Engineer: The target is an MmcQ/YjbR family DNA-binding protein from Nitrospirota: MPPSKKPPKHHHLLWVVEPLMEEPGYLQKPMFGCLAIYVHYRLMLLMCSGEEPWNGLLIPTDHQFHDSIREEWPDVVQHPVLKKWLYLQETCENFENVAGDIVEAIRINDNRFGVEPQVKKNRRKTTKTRTS

The starting design is an 87-residue minibinder: HIKEVKPKFPNKTYPLAQKIKIASLQILQDNMAEEEGIYRFTLDGKTFQTELDEDGELKQFIMDGKEIDLEDFGGDFDAMIEYAAQQ

Computed backbone of the complex, before any changes:
């Protein structure tokens, strides 16, 4: 029997990432009052709560990709606190359409999205051999 | 090892609870805080220490030497840091 697990943390924006839930390496986990979304084993989105600049999608990436992402999706801005990352405010008028576009880019593994975490080192398979 | 963190704030007037959250998220941004470890930072003259487990989840939270248990807040980090900020 599978072990009993606590219910997954709910976030009111979980509907946004539904198209990603069957992708390889999908994982959602609570982190510091936010819900971290991993796809293809990279941290792709962070969903926090509260007021601006925490409501909406935090979009992990690198400074080198900011210009190309923002040119394609002008509603996406640099996060004013976590300045390495980008941000789509939940209350922007086109939130659903822009979030859907970003999620599709993530689903097809657009390399401008996501950061490779040190989690990869902690989650790689051990090479330890077990005798039975 | 205890890792010293220097949080950065674009606004000088953040409430303490917000500063704690920002510091915690900056640990995640800069170091992908899923690395197991103990992190220490100072905000508004108070010393904070967080211990993260192997999955990057909060194992221990200490403010000025007093442990505050996330389980007492039902796992609600935001509620815990609001409580901490009022102490």
């Amino acid at each position: 029997m599978p072990p009993s697990k606590k219910p997954p943390k709910h976030h009111h924006l979980l509907w946004v990432v539904e198209p990603l839930m069957e992708e390889p390496g999908y994982l959602q986990k609570p982190m510091f009052g936010c819900l971290a979304i991993y796809v293809h084993y990279r941290l792709m989105l962070l969903m926090c709560s509260g007021e601006e600049p925490w409501n909406g999608l935090l979009i992990p990436t690198d400074h080198q990709f900011h210009d190309s992402i923002r040119e394609e999706w002008p509603d996406v801005v640099q996060h004013p606190v976590l300045k390495k990352w980008l941000y789509l405010q939940e209350t922007c008028e086109n939130f659903e359409n822009v979030a859907g576009d970003i999620v599709e880019a993530i689903r097809i593994n657009d390399n401008r999205f996501g950061v490779e975490p040190q989690v990869k080192k902690n989650r790689r398979k051990t090479t330890k051999t077990r005798t039975s | 090892h205890i890792k010293e963190v220097k949080p950065k704030f674009p606004n000088k007037t953040y409430p303490l609870a917000q500063k704690i959250k920002i510091a915690s998220l900056q640990i995640l941004q800069d170091n992908m805080a899923e690395e197991e470890g103990i992190y220490r930072f100072t905000l508004d003259g108070k010393t904070f220490q967080t211990e993260l487990d192997e999955d990057g989840e909060l194992k221990q939270f200490i403010m000025d030497g007093k442990e505050i248990d996330l389980e007492d807040f039902g796992g609600d980090f935001d509620a815990m840091i609001e409580y901490a900020a009022q102490q």

How does it sit?

Analyst: All structures and binding effects here are computed predictions, not experimental findings. The binder's first helix lays Ile22, Ser24, Leu25, Leu28 and Gln29 across a largely hydrophobic target surface that includes Phe32, Trp54, Leu82 and Trp85. Binder Leu52 and Phe77 also meet target Phe32, while the loop after the helix reaches target Val115 and Pro117.

Engineer: Does Q29I, in that helix, favour binding or disfavour it?

Analyst: The prediction disfavours it. Glutamine rests against target Leu82, Lys84 and Trp85 and hydrogen-bonds to the Lys84 backbone. Isoleucine keeps the Leu82 and Trp85 contacts, but its side chain cannot make that bond. The binder also shifts and loses neighbouring packing, which probably adds to the cost.

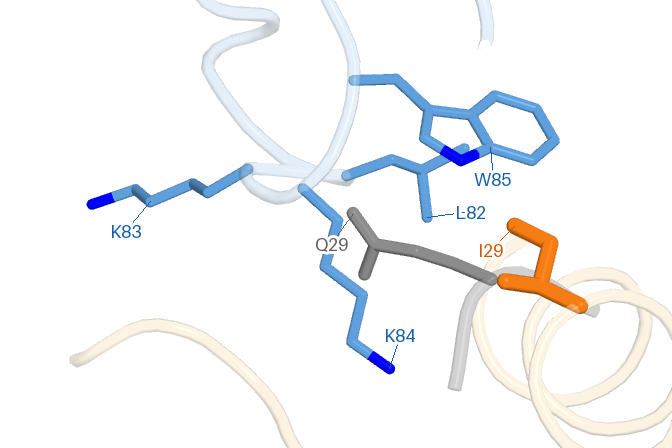
Q29I beside target Leu82, Lys84 and Trp85, with the old side chain gray, the new one orange and target residues blue. These views use one predicted model apiece and draw its polar contacts as dashes; the description keeps to bonds found in a majority of the models.

Engineer: Does L25R improve binding?

Analyst: Yes, in the model, and this variant becomes the incumbent. Arginine keeps leucine's contacts with target Phe32, Cys34, Trp54 and Leu82 and adds a hydrogen bond to the Phe32 backbone. As the pose adjusts, binder Gln26 bonds to the backbone of target Val81. Either bond could contribute.

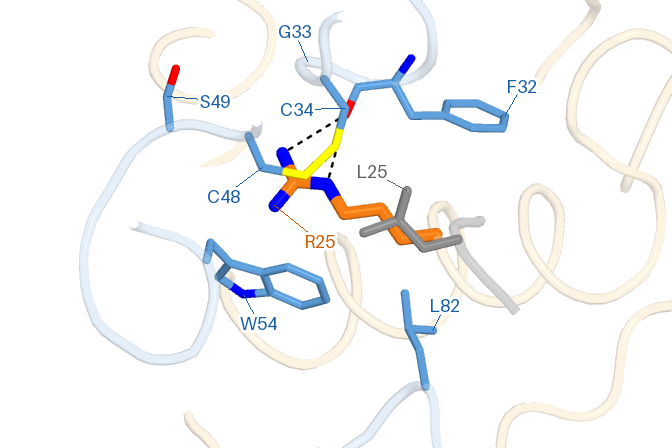
L25R among target Phe32, Cys34, Trp54 and Leu82.

Engineer: With R25F, would the complex be more or less stable?

Analyst: More stable, as predicted, so Phe25 is carried forward. The ring gives up arginine's hydrogen bond but reaches target Met31 and Leu46 as well as the earlier partners, suggesting that it fills this hydrophobic pocket better. The altered pose also brings binder Lys21 and Ile22 against target Trp54.

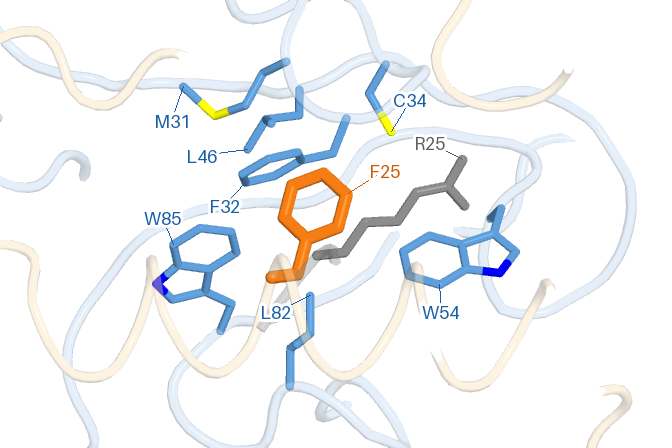
R25F among target Met31, Phe32, Cys34, Leu46, Trp54 and Leu82.

Engineer: True or false: F73V would cost some binding.

Analyst: True, predicted binding falls. Neither residue at this loop position has a lasting target contact, so contacts don't explain it. The pose moves, perhaps because phenylalanine supports the binder's own fold.

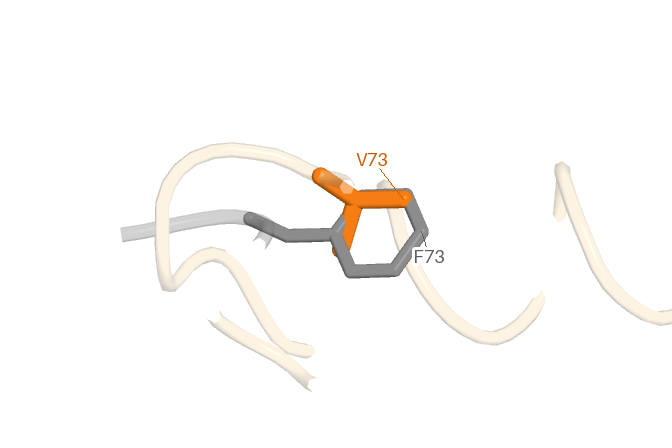
F73V, with the old binder laid onto the new pose and no target residue close enough to draw.

Engineer: Do E34L and G74S together reduce the binder's hold?

Analyst: Yes, the modelled hold is reduced. Binder position 34 loses its backbone hydrogen bond to target Gln118, and position 74 loses a faint touch on target Lys6 and Pro7. This variant cannot separate the effects of the two loop mutations.

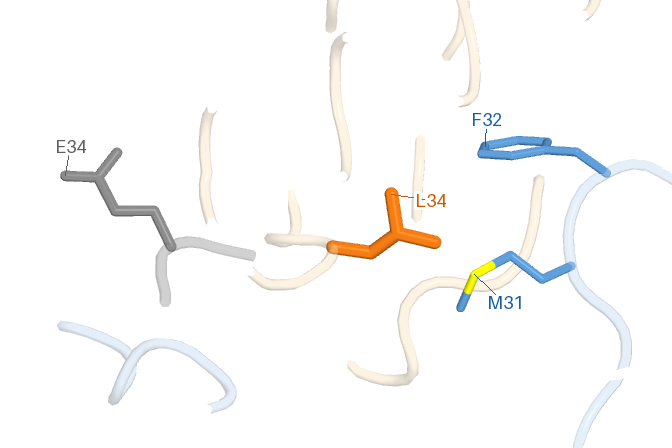
E34L with target Met31 and Phe32, the old binder laid onto the new pose.

Engineer: Is Q26A favourable or unfavourable for binding?

Analyst: Strongly unfavourable, by prediction. Alanine cannot replace glutamine's hydrogen bond from the helix to the backbone of target Val81. The binder moves, losing its loop's bonds to target Gln118 and the salt bridge from its Glu57 to target Lys29. The glutamine seems to hold the helix in position.

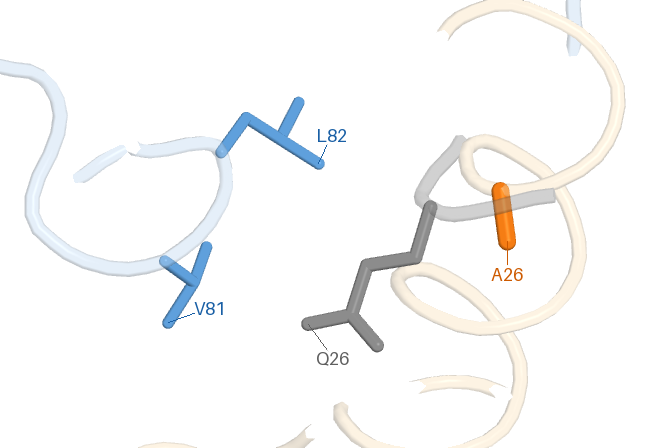
Q26A beside target Val81 and Leu82.

Engineer: Does K21L improve binding?

Analyst: No, computed binding is far worse. Lysine lies against target Trp54, whereas leucine meets target Phe32 in a shifted pose, and the hydrogen bonds to target Val81 and Gln118 disappear. Hydrophobicity alone apparently cannot replace lysine's long, flexible chain at this helix position.

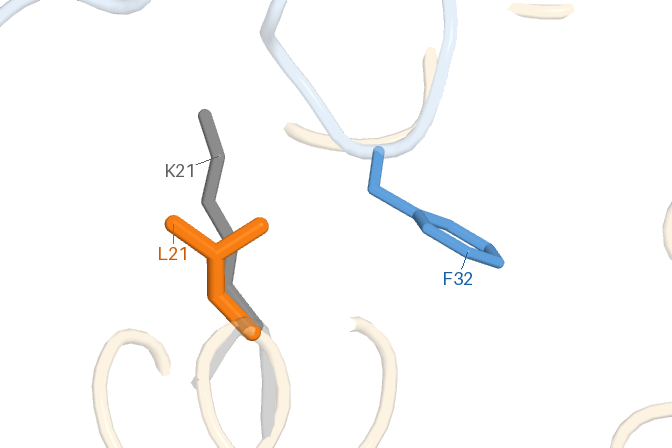
K21L near target Phe32, with the old binder laid onto the new pose.

Engineer: Would K21R make the complex more or less stable?

Analyst: Much less stable in the model. Arginine keeps the charge but leaves target Trp54, only grazing target Cys34, Cys48 and Ser49. The pose changes, and binder Glu35 loses its bond to target Gln118. Both replacements suggest that lysine's particular fit against the tryptophan matters.

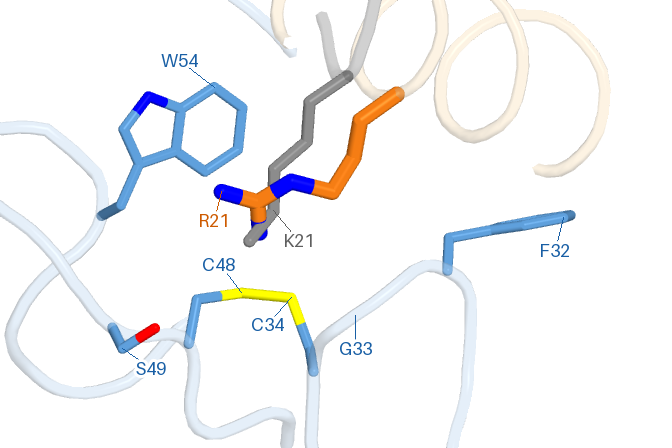
K21R near target Cys34, Cys48, Ser49 and Trp54.

Engineer: True or false: F25Y would sacrifice binding.

Analyst: True, and the predicted loss is large. Tyrosine hydrogen-bonds to the backbone of target Gly33 but loses target Met31 and Leu46. The binder resettles, gaining bonds to target Ser49 while losing those from its Gln18 and Gln26 to target Trp54 and Val81. Since arginine outranks leuc­ine here, polarity alone is an unlikely cause; accommodating a hydroxyl on a rigid ring may displace the helix.

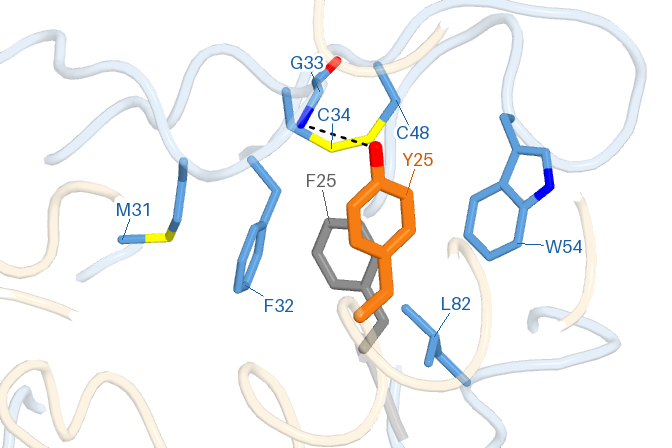
F25Y among target Met31, Phe32, Gly33, Trp54 and Leu82.

Engineer: Does M32V loosen the hold on the target?

Analyst: Yes, a weaker hold is expected. In the incumbent, this loop methionine sits against target Val115. Valine touches target Glu116 and Pro117 too, so the contacts offer no clear reason for the decline.

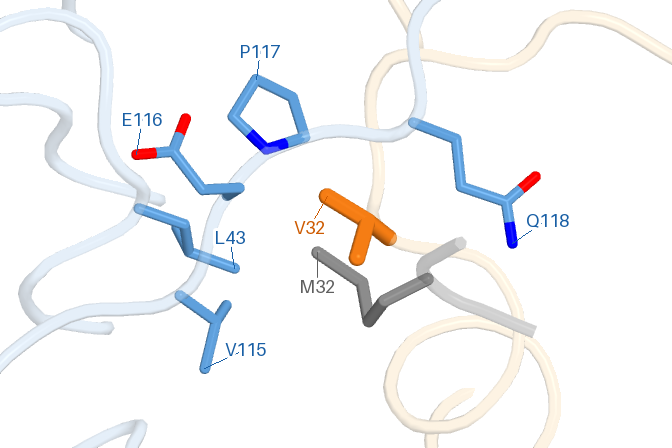
M32V beside target Val115, Glu116 and Pro117.

Engineer: Do N31Y and A79I together favour binding or disfavour it?

Analyst: Neither, the prediction suggests, and the incumbent stays. Binder loop position 31 trades a glancing contact with target Gln118 for one with Pro117. Position 79, in the second helix, has no consistent target contact either way. Neither larger side chain finds much to grip.

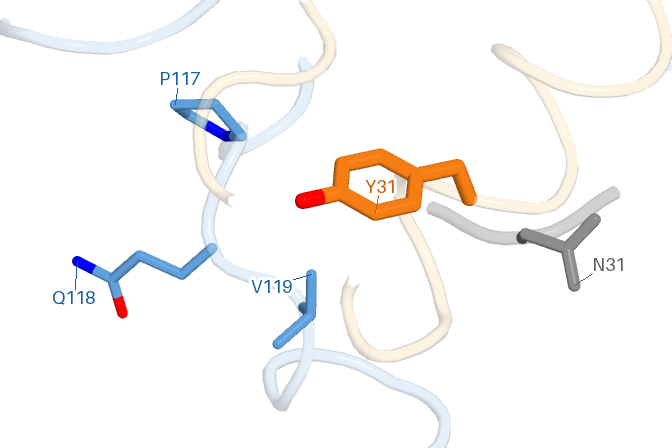
N31Y near target Pro117, Gln118 and Val119.

Engineer: Does E34S improve binding?

Analyst: No, it is modelled as roughly neutral and is not kept. Serine only brushes target Gln118 and Val119, so glutamate's backbone hydrogen bond to Gln118 appears dispensable.

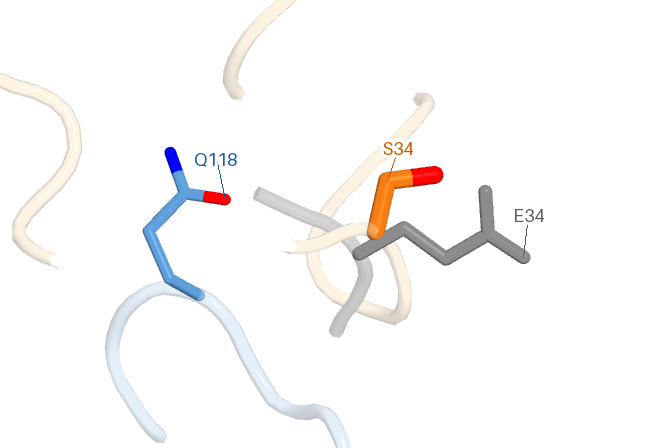
E34S beside target Gln118.

Engineer: If E35V went in, would the complex be more or less stable?

Analyst: More stable, by prediction, and Val35 joins the incumbent. The contacts don't explain the gain: valine scarcely reaches target Gln118, and in this variant binder loop positions 34 and 35 both lose their backbone bonds to it.

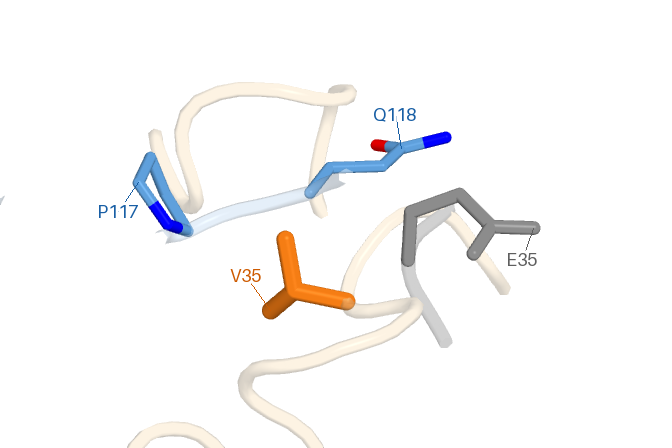
E35V beside target Pro117 and Gln118.

Engineer: True or false: D55Y with G56A would cost binding.

Analyst: False; predicted binding improves, and both loop mutations are carried forward. Aspartate only skims target Lys29, whereas Tyr55 makes a backbone hydrogen bond to it and leans on target Val119. Binder Ala56 lightly touches target Met31 and Phe32, and binder Glu54 gains contact with target Gln118. The ring's added packing is a plausible cause, but neither mutation is tested alone.

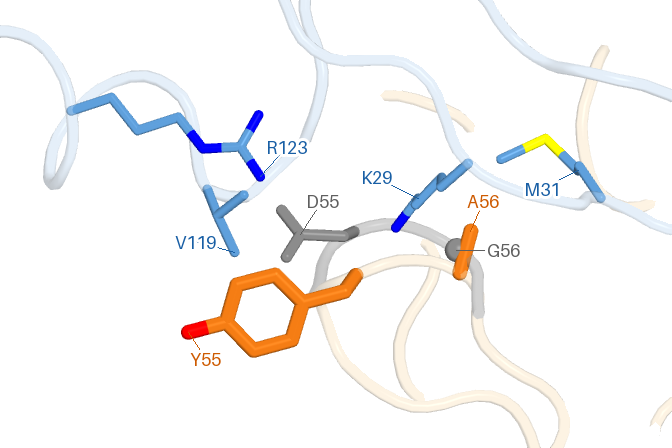
D55Y and G56A with target Lys29, Met31, Val119 and Arg123.

Engineer: Does G74Y reduce the hold?

Analyst: No, the computed hold is about the same, so the incumbent stands. The loop glycine has no persistent target contact, and tyrosine merely grazes target Lys6, probably too little to matter.

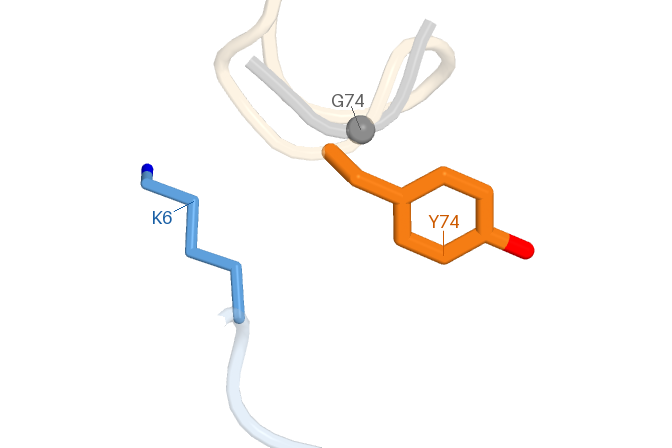
G74Y near target Lys6.

Engineer: Does I22F favour binding or disfavour it?

Analyst: Neither, it seems from the model, and isoleucine stays. Phenylalanine keeps the helix's contacts with target Trp54 and Val81 and adds Pro53. However, binder Gln29 exchanges its bonds to the backbone of target Lys83 and Lys84 for a bond to Leu82. Gains and losses may cancel.

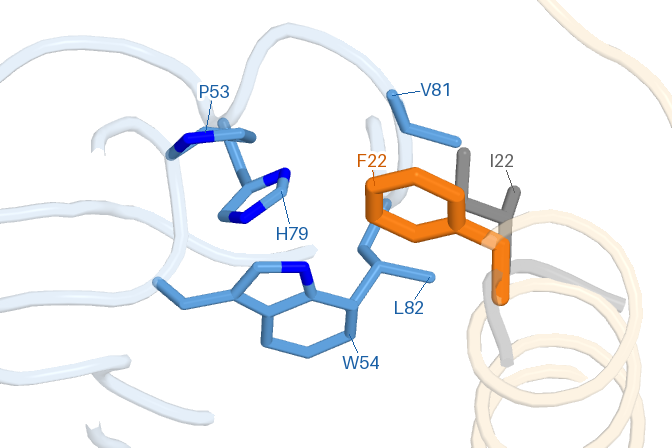
I22F beside target Pro53, Trp54, Val81 and Leu82.

Engineer: Which design ranks best overall?

Analyst: The one carrying L25F, E35V, D55Y and G56A, which is predicted to bind far better than the start: HIKEVKPKFPNKTYPLAQKIKIASFQILQDNMAEVEGIYRFTLDGKTFQTELDEYAELKQFIMDGKEIDLEDFGGDFDAMIEYAAQQ

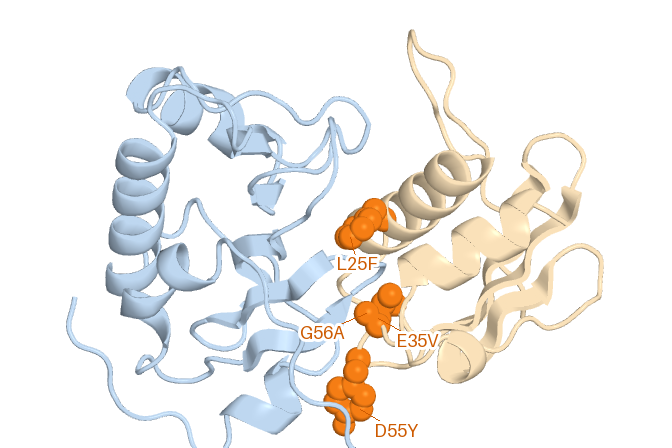
The final complex, with the target pale blue, the binder pale orange and side chains that differ from the start as orange spheres.

Engineer: What does this target want from a binder?

Analyst: The predictions favour a helix with phenylalanine at 25, in the pocket formed by target Phe32, Cys34, Leu46, Trp54 and Leu82. Around it, they favour binder Lys21 against target Trp54, and glutamines at 26 and 29 to hydrogen-bond with the backbone of the target loop from Val81 to Lys84. Binder position 22 accepts either isoleucine or phenylalanine. In the binder's loops, they prefer Met32, Val35, Phe73, and Tyr55 together with Ala56.

They disfavour tyrosine at 25, leucine or arginine at 21, and trading either glutamine for the nonpolar residues tried, all of which shift the pose. Extra bulk where the binder hardly reaches the target brings no expected benefit.